User: Which surface of this DUF4352 domain-containing protein from Paludibaculum does my 74-residue minibinder cover?

Target: MKWWLLAFITLASLFLCAAQDQRKQKGALLNVVECKAVRHEDSILLDAKLRNDGEDTIKNVVLTIYFVGPGKKVVATRKTDIDATDIEPGGEAEISLETPFPARTIALRFETRTRMERWIDLKNDGPFPIE

Starting binder: PNYNDMSIEELARYAYRAYEEQGPDAEETVRARHRLRDDLEEAAGGESREDEFYDYEKNEEEIEAFFERLRRLL

The predicted pose of the binder on its target:
Amino acid sequence: MKWWLLAFITLASLFLCAAQDQRKQKGALLNVVECKAVRHEDSILLDAKLRNDGEDTIKNVVLTIYFVGPGKKVVATRKTDIDATDIEPGGEAEISLETPFPARTIALRFETRTRMERWIDLKNDGPFPIE
Amino acid sequence: PNYNDMSIEELARYAYRAYEEQGPDAEETVRARHRLRDDLEEAAGGESREDEFYDYEKNEEEIEAFFERLRRLL
Repeated sequence: MKWWLLAFITLASLFLCAAQDQRKQKGALLNVVECKAVRHEDSILLDAKLRNDGEDTIKNVVLTIYFVGPGKKVVATRKTDIDATDIEPGGEAEISLETPFPARTIALRFETRTRMERWIDLKNDGPFPIE
Repeated sequence: PNYNDMSIEELARYAYRAYEEQGPDAEETVRARHRLRDDLEEAAGGESREDEFYDYEKNEEEIEAFFERLRRLL
């Protein structure tokens, strides 16, 4: 009961809103300027670099990784915090993580948002082949 | 498409159309569903866990249930 009621109330409230904005963090733009994804047995070692190409400092980035298989089919997703200091305009943040290798994954694609659920536009988001 | 510029209603309709045309595991379907789910959870005053791994082959029933509910709302 509680979950379907929340979903219904949420959707109805959004339809009643005259301005359905604020899903995106205005002035925020990230760019994947480097990405190296290497398979190591049952894992992927991911090293990437994000540059803030926007006008505002970006905080509390959450990264979503799409594990893409043949035929542009997604086999898995992973969502993780980037424990980054503030990323000033023109600044960079490094991503270094190890993640399980889902079977049949051939490439990665990324999405970014803030912890406050505001989406951040992302340039050069993939697909990045696994080497 | 730029999902970030869609309203939640536009995103919901786009996600369902992608599901019908390309299936539940197509990249466009998955990306639209993921965004829609997060947007709905934010609107309800909460956020799912940030460190989440989701296996699409093991969760087919949950994914189909999501789109059945979405169909009924649209």

Reply: It lies across the target's beta sheet, pairs with the strand running from K72 to K79, and reaches the hydrophobic N-terminal helix. All structures and outcomes here are computed, with no affinity measurements behind them.

User: What do E47G and E52R do in the first round?

Reply: The pair is predicted to be neutral, so the start remains the working design. Binder loop position 47 has no stable contact either way. Strand position 52 holds target K79 through a backbone hydrogen bond, which arginine also supplies.

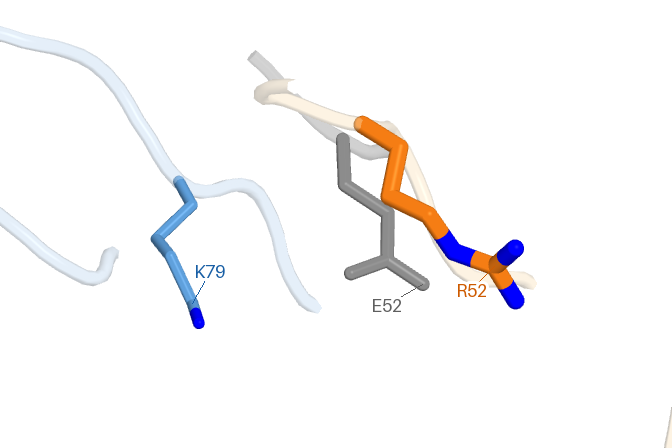
E52R beside target K79, with the old side chain gray, the new one orange and target residues blue. Throughout, dashed lines are the polar contacts of just the one model drawn; the description keeps to bonds found in a majority of the models.

User: What about Y56E?

Reply: It scores above the start and becomes the working design. In the binder's third helix, glutamate keeps tyrosine's backbone bond to target V75 and its packing against V75 and A76. It adds contact with target V74 and a hydrogen bond to T77, whose hydroxyl plausibly suits a carboxylate.

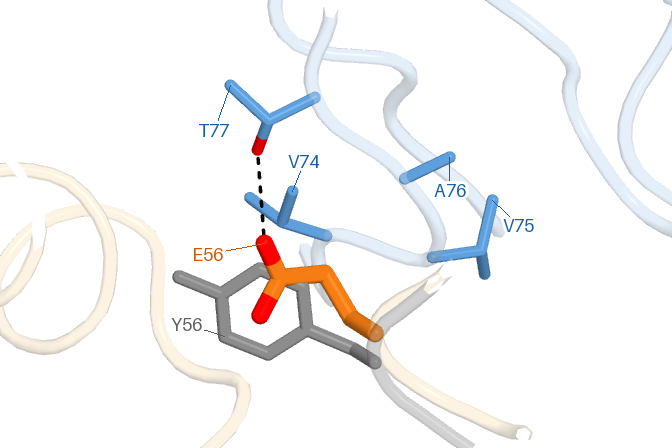
Y56E with target V74, V75, A76 and T77.

User: And D25E with E56R?

Reply: Together they score far below the working design and are dropped. Binder loop residue 25 loses its salt bridge to target K73, while arginine at 56 only grazes target V75 and gives up both hydrogen bonds. Either loss could matter.

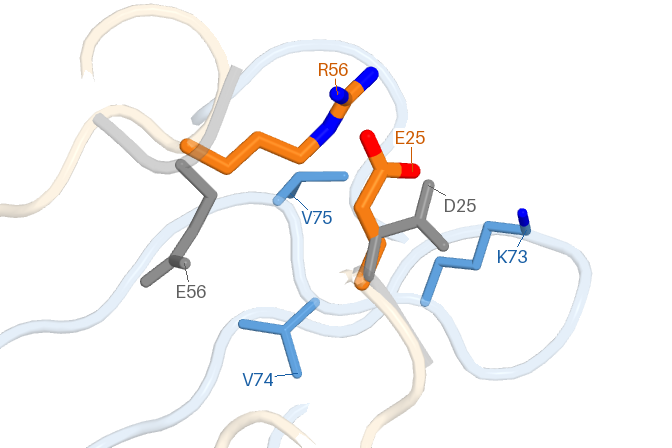
D25E and E56R with target K73, V74 and V75.

User: How do V30I and E42Q fare?

Reply: They score level with the working design and are not kept. In the binder's second helix, isoleucine rests on target Y66 and V74 just as valine does. Glutamine removes a negative charge beside target E117 and reaches R23, without a net gain for the pair.

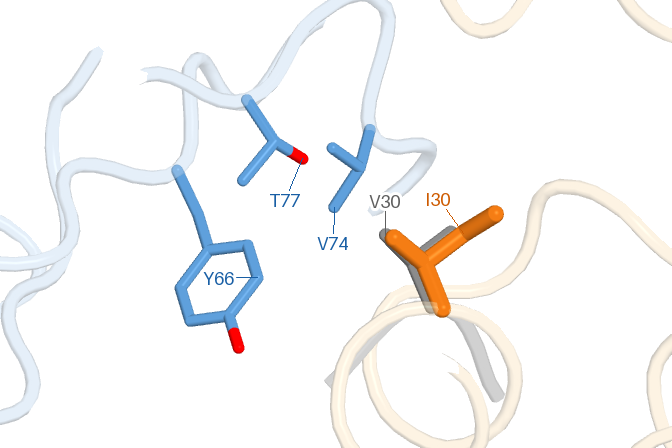
V30I with target Y66, V74 and T77.

User: What happens with N4E and E57P?

Reply: This round is predicted to be strongly deleterious, so neither stays. Binder loop residue 4 leaves target W119 for K24 and brings a like charge near D121. Proline erases binder E57's salt bridge to target R104 and its contact with V75, and the binder shifts.

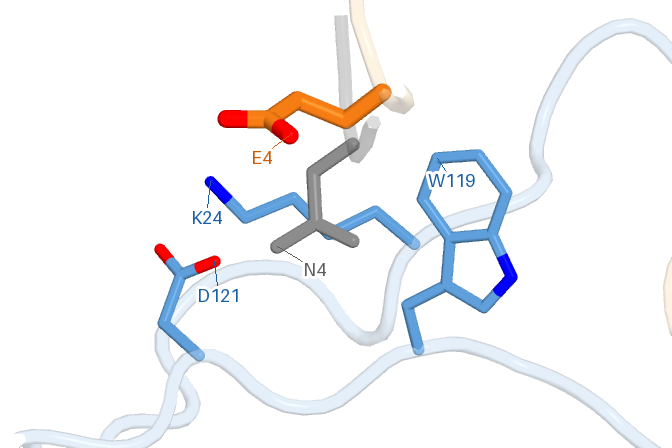
N4E with target K24, W119 and D121.

User: And R31K plus F53H?

Reply: They score far below the working design and are discarded. Beforehand, binder R31 pairs with target E111, and binder F53 sits against target F67, A76, R78 and P102. Polar histidine may suit that largely hydrophobic patch poorly, but the variant cannot be placed reliably, so its contacts offer no explanation.

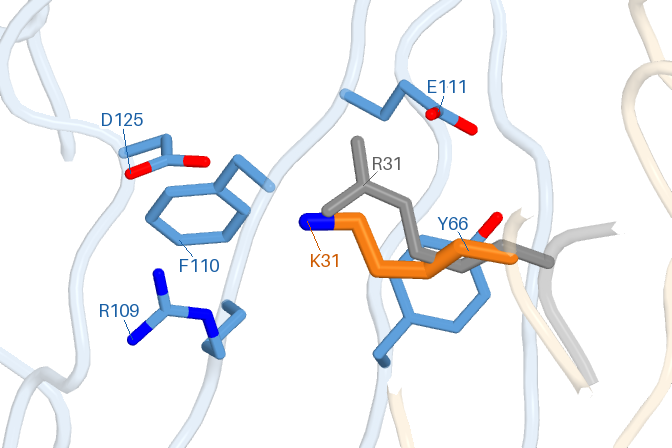
R31K with target Y66, R109, E111 and D125.

User: What does Y3G do?

Reply: It is predicted to be neutral and is not adopted. This binder loop tyrosine only brushes target E111, and glycine has no lasting contact. The ring appears dispensable, although the binder repositions.

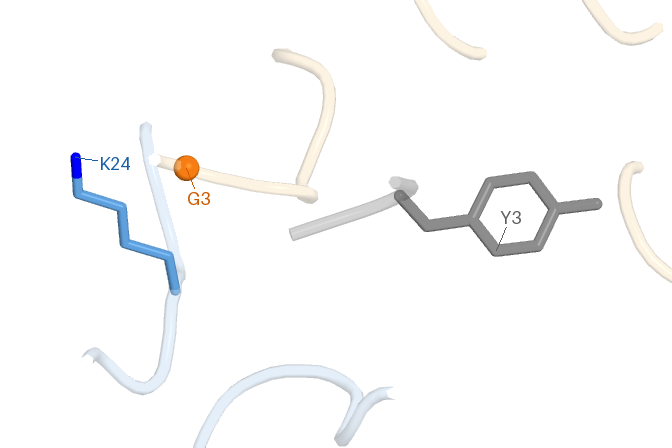
Y3G with target K24.

User: How about E52W with D55Y?

Reply: The combination scores far below the working design, which stands. On the binder's strand, position 52 loses its backbone bond to target K79, and 55 its faint contact with target V75 and A76. Binder E50's backbone bond to target D81 also goes, suggesting that one or both bulky rings disturb strand pairing.

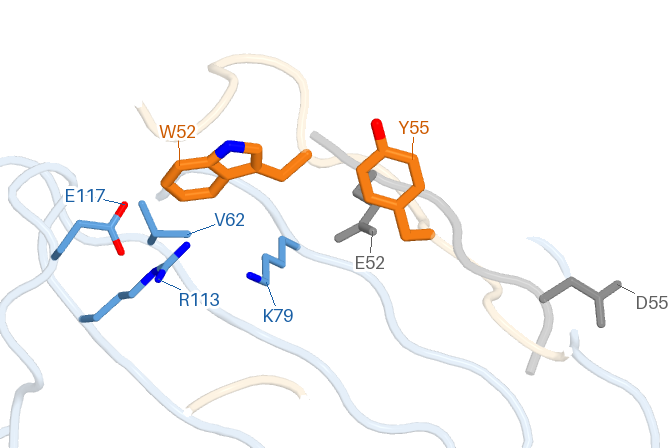
E52W and D55Y with target V62, K79, R113 and E117.

User: And F53M?

Reply: The prediction is neutral, and phenylalanine stays. Methionine still touches target F67, A76 and P102, exchanging R78 for P100. A flexible hydrophobic chain apparently covers this patch about as well as a ring.

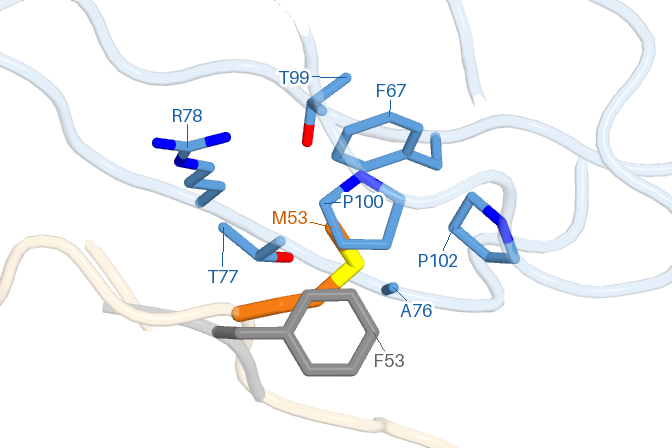
F53M with target F67, A76, R78, P100 and P102.

User: What comes of E57V?

Reply: It is predicted to be strongly deleterious and is rejected. In the binder's third helix, valine loses both the salt bridge to target R104 and the packing against V75, and the binder moves. This lone edit suggests that glutamate's charge and reach help hold the arrangement.

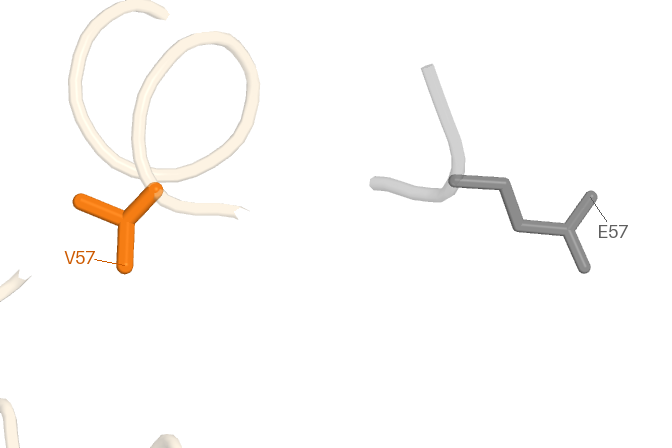
E57V, with no target residue near enough to draw.

User: What about E42W and D51E?

Reply: They score above the working design, and both carry forward. Tryptophan on the binder's second helix removes a like charge beside target E117 and lies against both M116 and E117. On the binder's strand, D51 only skims target R78 and K79, whereas the longer glutamate hydrogen-bonds to T80 and the backbone of D81. Either edit, or both, could account for the gain.

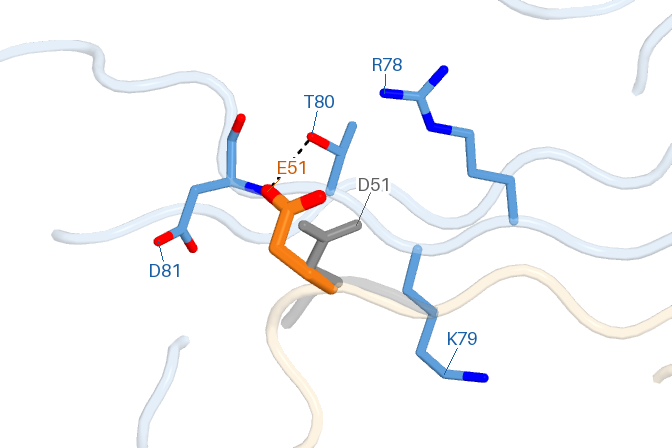
D51E with target R78, K79, T80 and D81.

User: How does L70A fare?

Reply: It scores far below the new working design, so leucine remains. From the binder's third helix, L70 touches F8 on the target's N-terminal helix. Alanine loses that contact and the binder shifts, so leucine probably provides hydrophobic support, perhaps for the binder's own fold too.

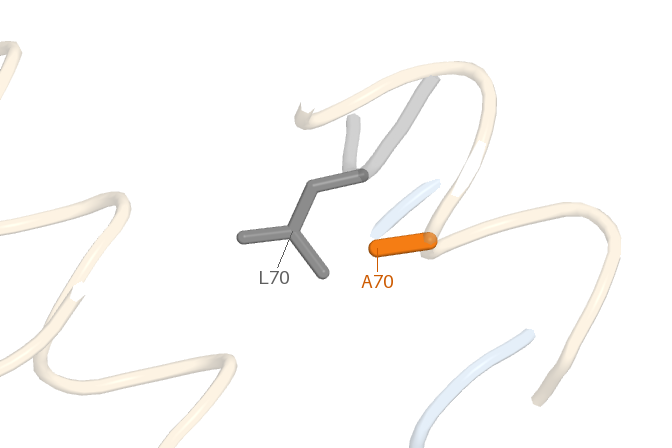
L70A, with no target residue close enough to show.

User: And R31L with E57D?

Reply: The pair is predicted to be strongly deleterious and is set aside. Leucine on the binder's second helix keeps contact with target Y66 but forfeits salt bridges to E111 and D125. Aspartate at 57 retains the charge yet loses target R104 and V75, possibly because it is too short. Their effects cannot be separated here.

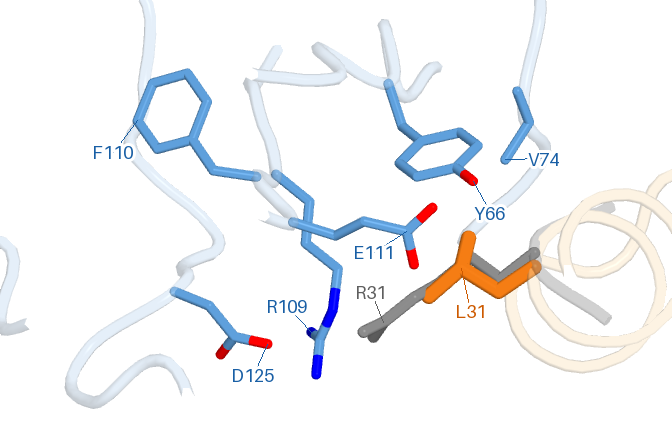
R31L with target Y66, R109, E111 and D125.

User: What do R31Y and H34T give?

Reply: They score about even with the working design and are not retained. Tyrosine loses arginine's salt bridges, but covers target Y66 and V74 and replaces a like-charge approach to R109 with a hydrogen bond, which may compensate. Binder residue 34 trades target T77 for Y66.

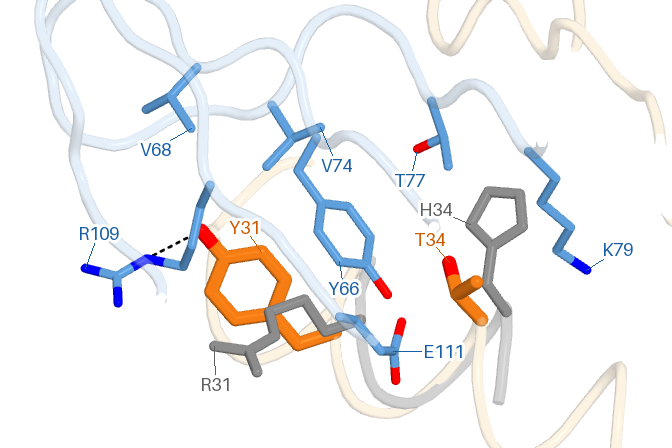
R31Y and H34T with target Y66, V74, T77, R109 and E111.

User: How about E51R and E56S?

Reply: This round scores far below the working design, so both glutamates stay. Binder position 51 loses its bonds to target T80 and D81, and position 56 lets go of target V74 through T77. Losing two holds along one strand likely explains the fall.

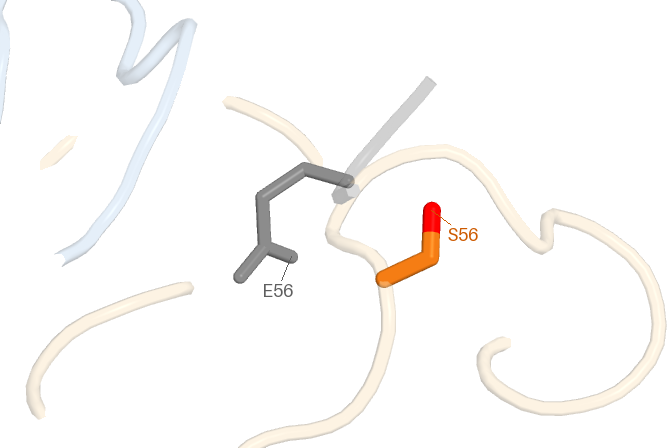
E56S, with no target residue within drawing range.

User: And D25G with D39T?

Reply: These are predicted to be neutral, leaving the working design unchanged. Glycine gives up the salt bridge to target K73 but keeps the backbone bond to V74, so that bridge seems dispensable. Threonine on the binder's second helix loses contact with target R23 and the hydrogen bond to W119. New backbone bonds from the binder's N-terminal region to target Q20 and Q22 may offset this.

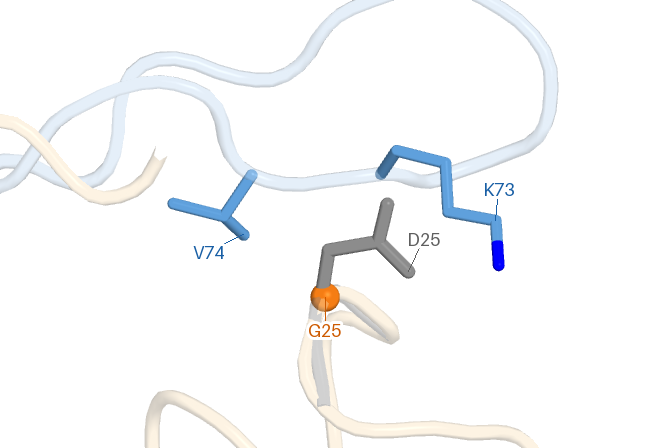
D25G with target K73 and V74.

User: Which design is best overall, and what does this target want?

Reply: The best carries E42W, D51E and Y56E. It scores far above the start, with a confidently predicted interface.

Final binder: PNYNDMSIEELARYAYRAYEEQGPDAEETVRARHRLRDDLEWAAGGESREEEFYDEEKNEEEIEAFFERLRRLL

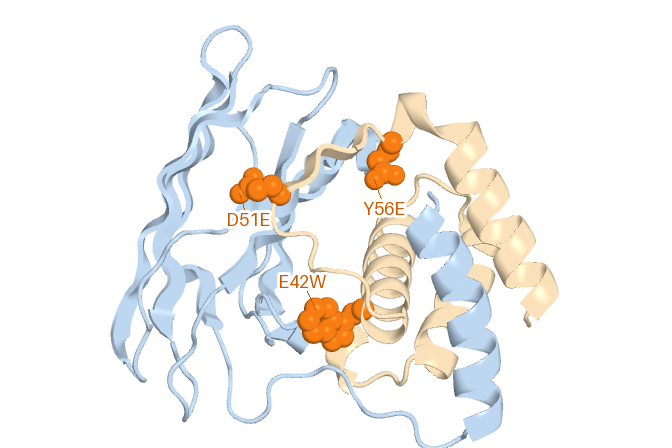
The final complex, with the target pale blue, the binder pale orange, and E42W, D51E and Y56E as orange spheres.

The predictions favor a binder that pairs its backbone along target V74 to D81 and reinforces that pairing with side chains. The clearest preferences are glutamate at binder 56 for target T77, glutamate at 57 for target R104, and leucine over alanine at 70 for target F8. Binder W42 and E51 are favored as a pair, offering a broad ring to target M116 and a long hydrogen-bonding chain to T80 and D81.

Binder 53 accepts hydrophobic phenylalanine or methionine, while 30 tolerates isoleucine and 31 tyrosine in the combinations tried. The predictions argue against shortening binder 57 or 70, and against combinations that put arginine or serine at 56 or bulky aromatics at 52 and 55.